The target was a bacterial OB-fold nucleic acid binding domain-containing protein.

Target sequence: MKKSLISLFSMLIMSFSVHATEARIEAYKAPFHVGETVMACGKVAQVSQGKKSQYLNLDKSYPNQTLTILIWNRNLKPFEERFGKLDNLEDQKICVRGKITEYKNKLQIQVSNPQYLRLMK

Starting nanobody, numbered sequentially along the chain: EVQLVESGGGLVQAGGSLRLSCAASGFTVSDYPLYWYRQAPGKQRVVVASILISGMTAYSNSVKGRFTISRDNAKNTVYLQMNSLKPEDTAVYYCARKAEGDDTGIHHWGQGTQVTVSS

Modelled complex:
């Protein structure tokens, strides 16, 4: 009885966590979800390097991309271990879990761990 | 106090146009992303257009090419120009704003304005 009540309460907590996490969206819907954590999906049109970061630009190349996936160079090694050189992701469909933010008139998701990036072959 | 007041709804023939206005008070429209949602009879409220702080706009597929969101910062007002209206555009239209720092979505709504498109 006591374990069953704890299990039911735990299942309810787990259910809320699973059902309340993130929406899955196509990248072109990103402007509707600014400030939200989502699973955003799109085709990588361009991989480019910044000073301290790598960018995966979805749908179109800079400056017309729908959404930028930003990976800081300090976090890059685990991504390369999983995906190889990030240029290999060009023309591939990916999904990324993270918060959509606006920076300098562009939409982005910063990703610190490869577990939040899924290659959708 | 954040307030959003929609106006400009009405009855219009299919193929016609309407311009909705959303007068904002308690905040500056250029400081927040702003949205137009609509709720058709018996359906959930869905987003149709957005304008970001940068002025970037986006549209749902159902209205892209027909609707235009814009803002007039001097009047603290957001607009929705609706062209080539169809009966399926019949809905209550809502102006909406996100709360500061909120990851859960829209927090501020107007009372809505009815748009009815007759065939």
């Amino acid at each position: 009885m006591k374990k069953s009540l704890i299990s039911l309460f735990s299942m309810l907590i787990m259910s809320f966590s699973v059902h309340a996490t993130e929406a899955r969206i196509e990248a072109y819907k990103a402007p509707f979800h600014v400030g939200e954590t989502v699973m955003a999906c799109g085709k990588v049109a361009q991989v480019s390097q910044g000073k301290k970061s790598q960018y995966l630009n979805l749908d179109k190349s800079y400056p017309n991309q729908t959404l930028t996936i930003l990976i800081w160079n300090r976090n890059l090694k685990p991504f390369e271990e999983r995906f190889g050189k990030l240029d290999n992701l060009e023309d591939q469909k990916i999904c990324v879990r993270g918060k959509i933010t606006e920076y300098k008139n562009k939409l982005q998701i910063q990703v610190s761990n490869p577990q939040y990036l899924r290659l959708m072959k | 106090e954040v307030q959003l007041v929609e106006s400009g709804g009405g009855l219009v023939q299919a193929g016609g146009s309407l311009r909705l206005s959303c007068a904002a008070s308690g905040f500056t429209v250029s400081d927040y992303p702003l949205y137009w949602y609509r709720q058709a009879p018996g359906k959930q409220r869905v987003v149709v257009a957005s304008i970001l702080i940068s002025g970037m706009t986006a549209y749902s597929n159902s209205v892209k090419g027909r609707f235009t969101i814009s803002r007039d910062n001097a009047k603290n007002t957001v607009y929705l120009q609706m062209n080539s209206l169809k009966p399926e555009d019949t809905a209550v239209y809502y102006c909406a704003r996100k709360a500061e720092g909120d990851d859960t979505g829209i927090h501020h709504w107007g009372q809505g304005t009815q748009v009815t498109v007759s065939s």

All the structures and shifts in binding that follow came from computation, and none was measured.

## Variant 1: Leu52Asp

The first change, Leu52Asp, replaced a leucine in the binder's CDR2 loop that rested against the target's Val34. Applied to the starting nanobody, it yielded a far looser predicted binder. The variant could not be placed reliably on the target, probably because a charged carboxylate is costly to bury beside a valine. The starting design remained the current lead.

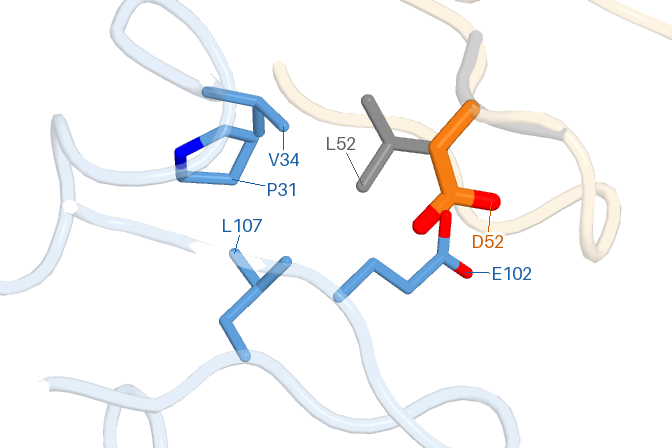
Leu52Asp laid onto the earlier design's pose, with the old side chain gray, the new one orange, and the target's Pro31, Val34, Glu102 and Leu107 blue. Only one of the repeated predictions is pictured each time, with dashes for its possible hydrogen bonds; the description keeps to bonds found in a majority of the models.

## Variant 2: Asp103Thr

Over in CDR3, Asp103 only grazed the target's Gly35, Glu36, Thr37 and Lys99. Introducing Asp103Thr brought no real shift in predicted binding, and the change was not kept. Threonine still brushed Gly35 and Glu36, suggesting that the aspartate's charge had contributed little.

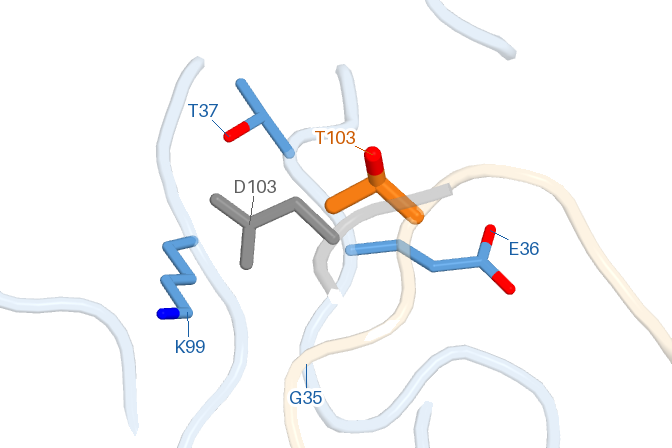
Asp103Thr beside the target's Gly35, Glu36, Thr37 and Lys99.

## Variant 3: Ile53Lys + Met56Arg + Asp102Ser

In CDR2, Ile53 had no lasting contact, while Met56 lay against the target's Asn105 and Leu107. CDR3's Asp102 skimmed the target's Gly35. Relative to the current lead, Ile53Lys + Met56Arg + Asp102Ser made the nanobody a poorer predicted binder, with no dependable pose. Putting a charge beside Leu107 may have hurt, but the three changes could not be separated.

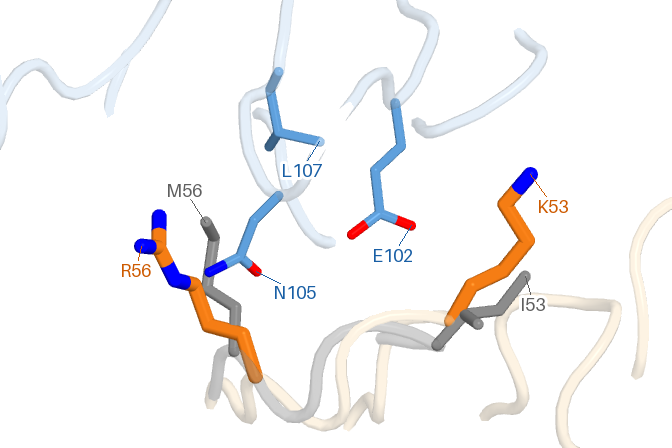
Met56Arg and Ile53Lys near the target's Glu102, Asn105 and Leu107.

## Variant 4: Asp102His

Next, Asp102His altered only the binder residue that skimmed the target's Gly35. This variant's engagement with the target likely faded, according to the prediction. No convincing pose emerged, and so faint an original contact did not explain the decline.

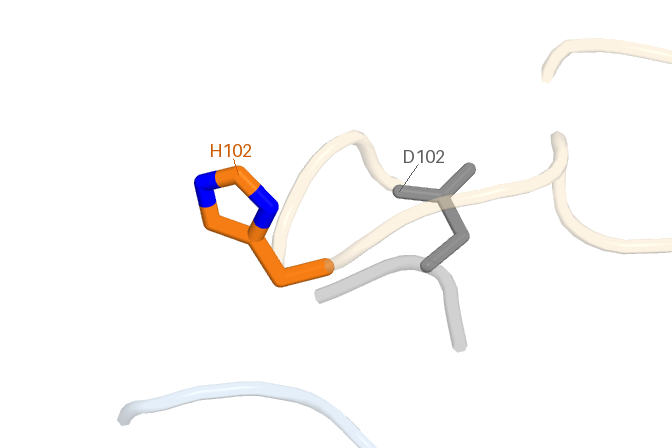
Asp102His, with no target residue close enough to be drawn.

## Variant 5: Tyr35Leu + Ile53Arg + Ile106Ala

These changes spanned all three binding loops. Tyr35 in CDR1 leaned on the target's Phe32, whereas Ile53 in CDR2 and Ile106 in CDR3 made no consistent contact. In the model, Tyr35Leu + Ile53Arg + Ile106Ala appeared to leave the nanobody far better at binding, and it became the current lead.

Leu35 still met Phe32, and Arg53 just reached the target's Glu102. Elsewhere in the binder, Pro33 settled against the target's Val34, Ser50 hydrogen-bonded to the backbone of the target's Pro31, and Asp103 formed a backbone-to-backbone hydrogen bond with the target's Thr37. Perhaps the smaller leucine let the surfaces sit closer, although no single change could take the credit.

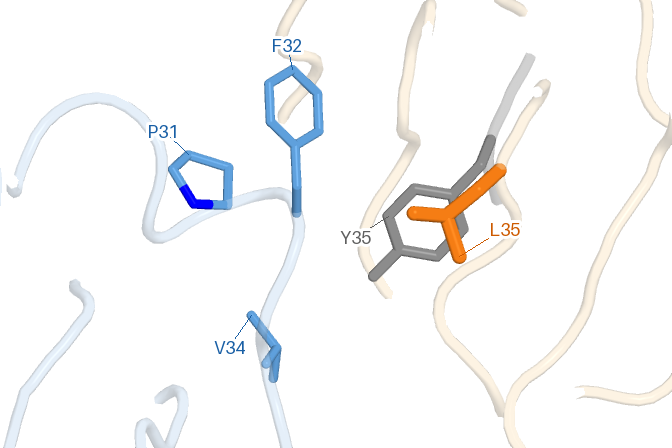
Tyr35Leu with the target's Pro31, Phe32 and Val34.

## Variant 6: Leu34Met

Leu34Met changed a CDR1 residue that had no regular contact with the target. The variant was expected to bind less tightly than the current lead. Methionine found no partner either, and the backbone bond between the binder's Asp103 and the target's Thr37 disappeared. This position usually faces a nanobody's core, so altered internal packing may have shifted the loops.

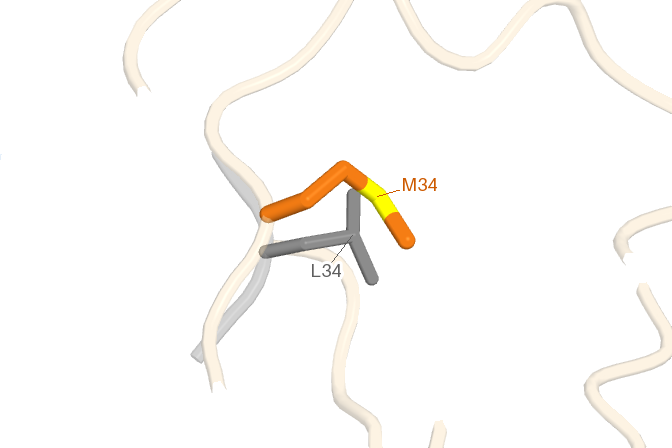
Leu34Met, with no target residue near enough to show.

## Variant 7: Ala99Val

Ala99, near the start of CDR3, also lacked a stable contact with the target. Ala99Val, applied to the current lead, yielded a tighter predicted binder and was carried forward. Valine gained no contact of its own, so the interface offered no direct explanation. Its branched side chain may have steadied the loop.

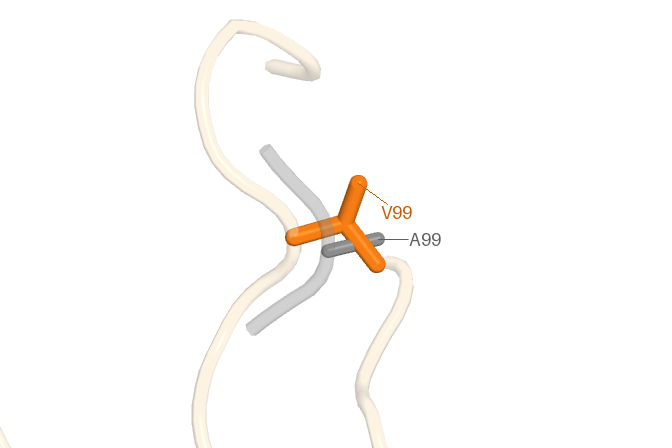
Ala99Val, with no target residue within drawing distance.

## Variant 8: Leu35Trp

Back in CDR1, Leu35 sat against the target's Phe32. With Leu35Trp, what came out was a steep decline in computed binding.

Tryptophan kept the Phe32 contact and hydrogen-bonded to the backbone of the target's Pro31. However, the binder's Ser50 and Lys98 lost their bonds to the backbones of Pro31 and Phe32, respectively, and its Pro33 left the target's Val34. The bulky ring probably propped the surfaces apart, costing more than its new bond repaid.

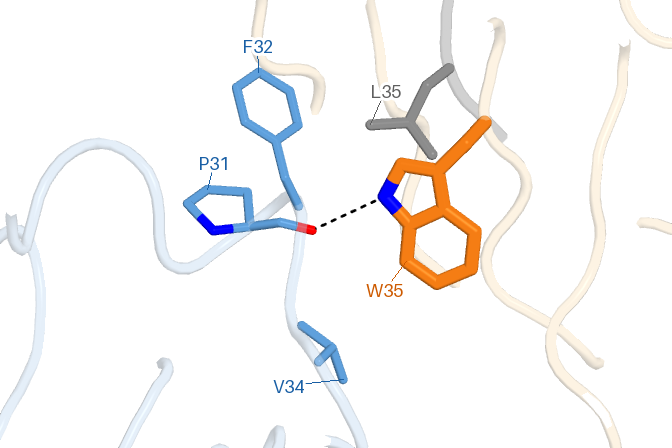
Leu35Trp beside the target's Pro31, Phe32 and Val34.

## Variant 9: Ser50Tyr

Ser50 in CDR2 both touched the target's Phe32 and hydrogen-bonded to the backbone of its Pro31. Compared with the current lead, Ser50Tyr made the nanobody a much poorer binder in the prediction, and no reliable pose was found. Tyrosine also carries a hydroxyl, but at the far end of a ring that presumably had no room here.

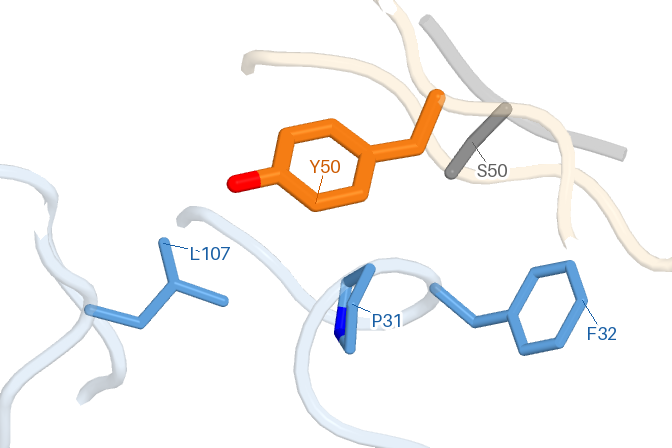
Ser50Tyr with the target's Pro31, Phe32 and Leu107.

## Variant 10: Asp102Ile

Asp102Ile put a hydrophobic side chain where CDR3 lightly touched the target's Gly35. The variant's modelled engagement likely remained steady, and the current lead stayed in place. Isoleucine made no lasting contact, and the binder's Ser54 stopped resting on the target's Asn105. The charge at this position thus seemed dispensable, though why histidine had fared worse in the earlier design remained unclear.

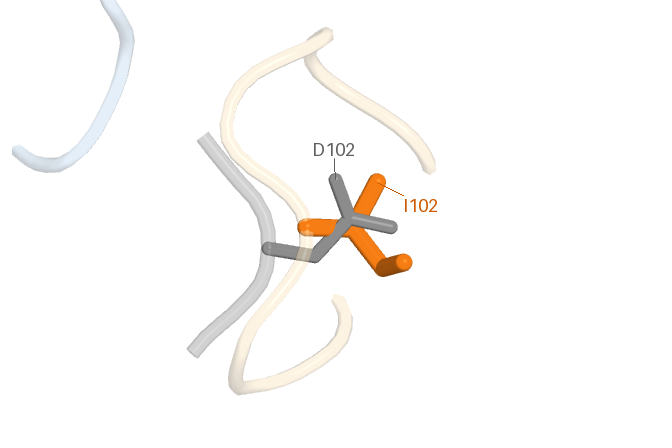
Asp102Ile, with no target residue close enough to appear.

## Variant 11: Pro33Ser + Leu52Glu + Ala58Ile

In CDR1, Pro33 touched the target's Val34. In CDR2, Leu52 by now nestled among the target's Pro31, Val34, Glu102 and Leu107, and Ala58 met its Pro31 and Phe32. In the model, Pro33Ser + Leu52Glu + Ala58Ile appeared to leave the nanobody far worse at binding.

The binder adopted a different pose. Its Ser33 had no firm contact, Glu52 merely grazed the target's Lys29, and Ile58 stayed on Phe32. This echoed Leu52Asp and suggested that an acid did not suit the mostly hydrophobic patch, though the other changes may have contributed.

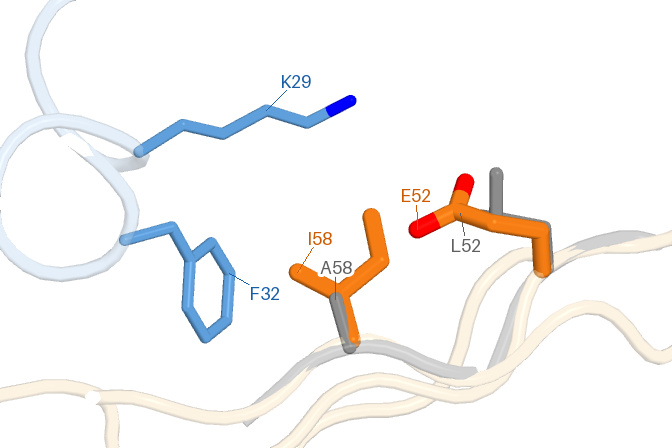
Leu52Glu and Ala58Ile near the target's Lys29 and Phe32, with the old binder laid onto the new pose.

## Variant 12: Tyr59Val + Lys98Asn + Asp103His

Tyr59 in CDR2 brushed the target's Phe32. In CDR3, Lys98 bonded to the Phe32 backbone and formed a salt bridge with the target's Glu36, while Asp103 touched Glu36 and hydrogen-bonded to the neighbouring Thr37. Introducing Tyr59Val + Lys98Asn + Asp103His gave a decline in predicted binding.

Val59 still brushed Phe32, Asn98 bonded instead to the backbone of the target's Val34, and His103 kept only the backbone bond to Thr37. Losing the salt bridge was a plausible cause, but it was not tested alone.

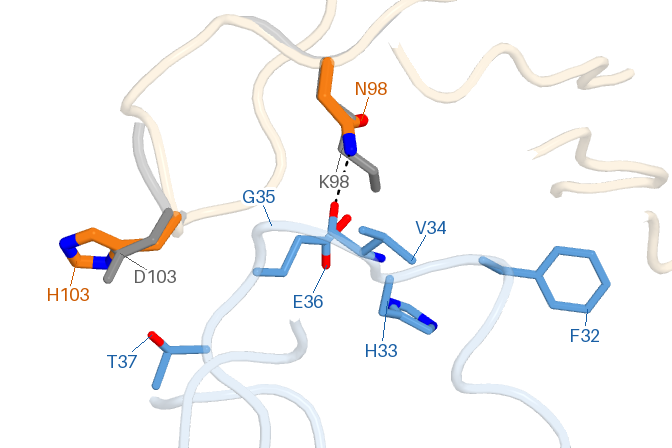
Asp103His and Lys98Asn along the target's stretch from Phe32 to Thr37.

## Variant 13: Leu52Ile + Ser54Gln + Asp103Thr

The binder's Leu52 contacted the target's Pro31, Val34, Glu102 and Leu107. Its CDR2 neighbour Ser54 hydrogen-bonded to Glu102 and touched the target's Asn105, while Asp103 held the target's Glu36 and Thr37. Applied together, Leu52Ile + Ser54Gln + Asp103Thr yielded a tighter predicted binder, which became the current lead.

Ile52 retained Glu102 and Leu107, and Thr103 retained the backbone bond to Thr37. Gln54 still bonded to Glu102 through its own backbone, and now lay along the target's Lys104 and Asn105, hydrogen-bonding to both their backbones. The binder's Met56 added a contact with Pro31 and a bond from its backbone to Asn105. Glutamine's longer reach offered an appealing explanation, although the gain belonged to the set.

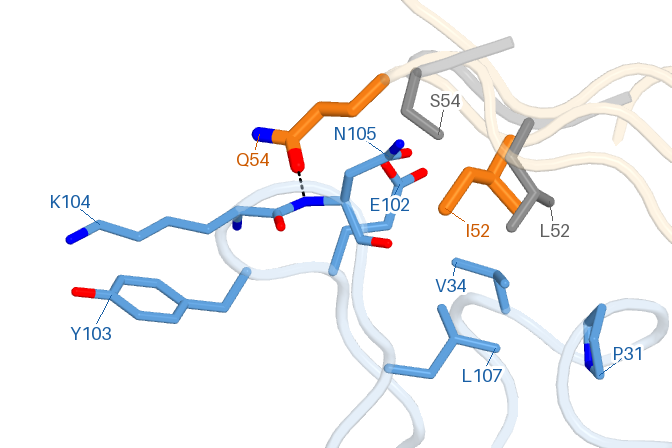
Leu52Ile and Ser54Gln among the target's Pro31, Val34, Glu102, Lys104, Asn105 and Leu107.

## Variant 14: Leu35Tyr + Gln54Ser + Thr104Gly

Leu35Tyr + Gln54Ser + Thr104Gly restored two starting residues and removed a CDR3 side chain. On the target, Leu35 had touched Phe32, Gln54 had held Glu102, Lys104 and Asn105, and Thr104 had skimmed Glu36. The variant's predicted engagement likely faded sharply.

Tyr35 stayed on Phe32 and bonded to the backbone of the target's Pro31, while the binder's Ser50 lost that bond, just as with tryptophan. Ser54 lacked glutamine's bonds to Lys104 and Asn105, and the binder's Met56 and Thr103 lost their backbone bonds, although its Ile52 gained contact with Pro31. Crowding at position 35 and shorter reach at 54 may both have mattered.

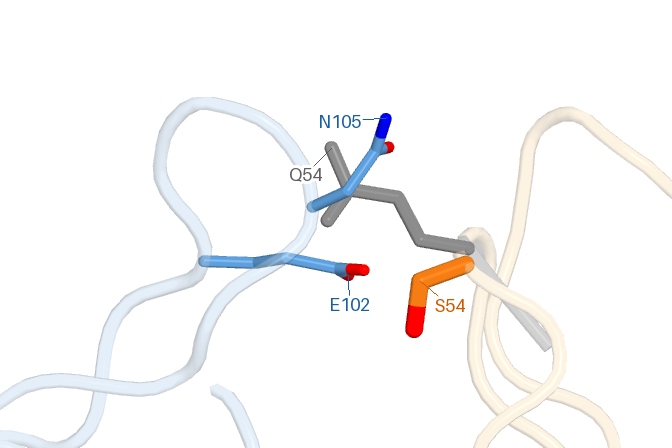
Gln54Ser near the target's Glu102 and Asn105, with the old binder laid onto the new pose.

## Variant 15: Leu35Met + Met56Ser + Asp102Ser

Here the binder's Leu35 met the target's Phe32, Met56 covered the target's Pro31 and Leu107, and Asp102 grazed the target's Gly35. Relative to the current lead, Leu35Met + Met56Ser + Asp102Ser made for a poorer computed binder.

Met35 preserved the Phe32 contact. Ser56 kept its backbone bond to the target's Asn105 but gave up both hydrophobic contacts, and the binder's Thr103 lost its bond to the target's Thr37. Serine was probably too small and polar to replace methionine, though it did not come alone.

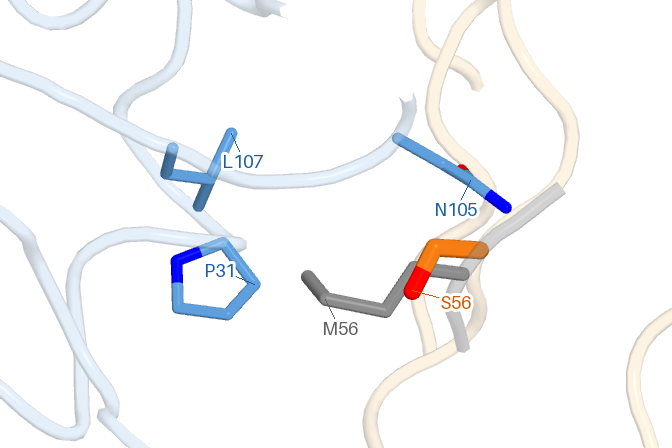
Met56Ser with the target's Pro31, Asn105 and Leu107.

## Variant 16: Ser50Phe + Ala58Met + Thr103Tyr

All three of these changes added bulk. The binder's Ser50 and Ala58 sat against the target's Pro31 and Phe32, and Thr103 paired with the backbone of the target's Thr37. In the model, Ser50Phe + Ala58Met + Thr103Tyr appeared to leave the nanobody much worse at binding, without a trustworthy pose. Given Ser50Tyr, a ring at position 50 might have been enough to cause this.

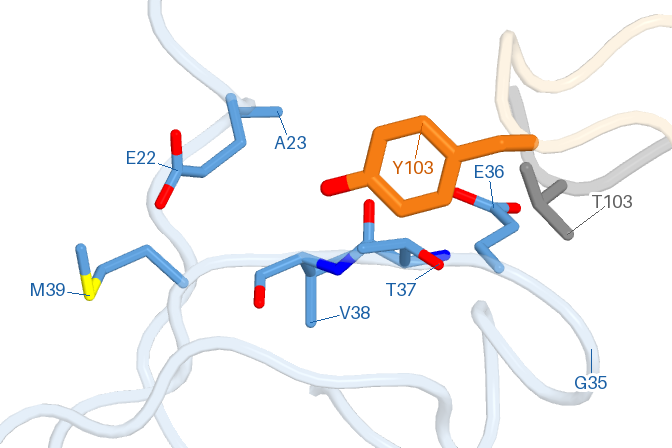
Thr103Tyr laid onto the earlier design's pose, near the target's Glu22, Ala23 and Gly35 through Met39.

## Variant 17: Met56Leu + Asp102Val + Thr103Leu

The binder's Met56 spanned the target's Pro31 and Leu107, while in CDR3 Asp102 brushed the target's Gly35 and Thr103 bonded to its Thr37. The Met56Leu + Asp102Val + Thr103Leu variant was expected to bind less tightly than the current lead.

Leu56 kept Leu107 and the bond to the target's Asn105, but no longer reached Pro31. Val102 had no consistent partner, and Leu103 lost the backbone bond, only grazing the target's Thr21 and Thr37. The losses at either 56 or 103 could have been responsible.

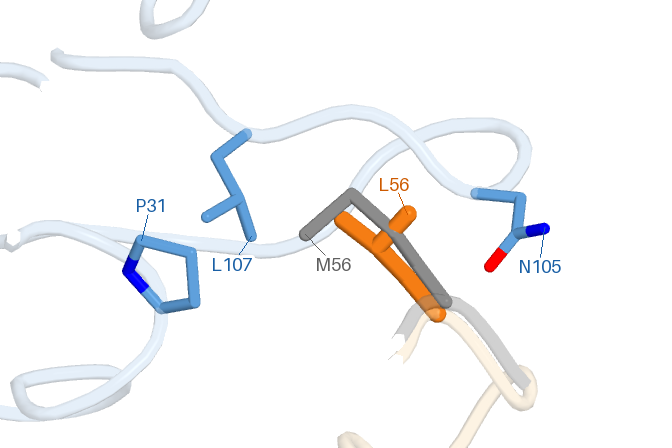
Met56Leu beside the target's Pro31, Asn105 and Leu107.

## Variant 18: Leu35Trp + Gln54Tyr + Asp102Thr

Leu35Trp + Gln54Tyr + Asp102Thr replaced the leucine on the target's Phe32, the glutamine bonded to its Glu102, Lys104 and Asn105, and the aspartate near its Gly35. This variant's computed engagement likely fell away steeply, and its pose was uncertain. Tryptophan at 35 had already been very damaging alone, so little could be inferred about the other two changes.

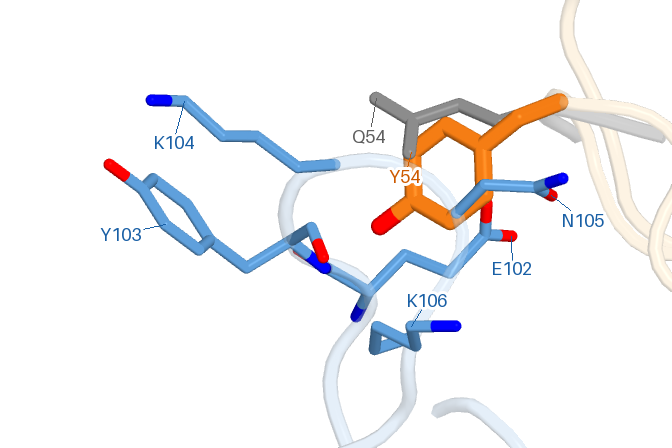
Gln54Tyr laid onto the earlier design's pose, alongside the target's Glu102 through Lys106.

## What the predictions favored

The best design overall was variant 13, with a confidently modelled interface and far better predicted binding than the start. It carried Tyr35Leu + Leu52Ile + Ile53Arg + Ser54Gln + Ala99Val + Asp103Thr + Ile106Ala.

Final sequence: EVQLVESGGGLVQAGGSLRLSCAASGFTVSDYPLLWYRQAPGKQRVVVASIIRQGMTAYSNSVKGRFTISRDNAKNTVYLQMNSLKPEDTAVYYCARKVEGDTTGAHHWGQGTQVTVSS

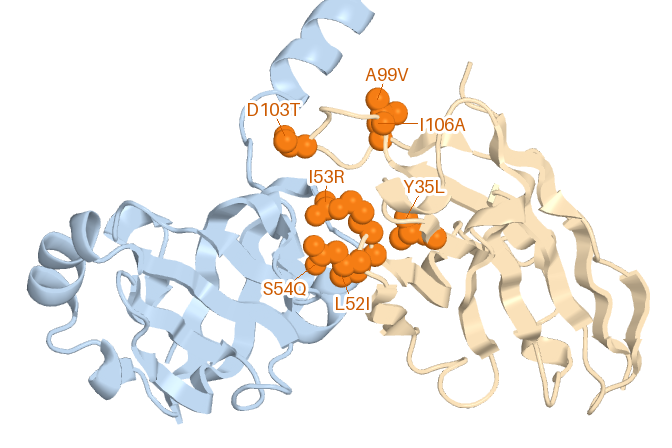
The whole final complex, with the target pale blue, the binder pale orange, and side chains that differ from the start as orange spheres.

So what did this target want? Around its Pro31, Phe32 and Val34, the predictions favored a compact, largely nonpolar binder surface: Pro33, Leu35, framework Val47 and Ala58, with a small Ser50 supplying a hydrogen bond.

Along the target's Glu102 to Leu107, they favored leucine or isoleucine at binder position 52, a long polar glutamine at 54 and a flexible, hydrophobic methionine at 56, with Arg53 resting on Glu102. In CDR3, they favored a positive Lys98 opposite the target's Glu36, and aspartate or threonine at 103 with its backbone paired to the target's Thr37. Most of these preferences came from combined changes and were correspondingly less certain. Away from direct contact, single changes favored Leu34 and Val99 in the binder.

Above all, the predictions argued against aromatic rings at binder positions 35 and 50, acids at 52, and any gain of one contact that came at the expense of the surrounding hydrogen bonds to the target's backbone.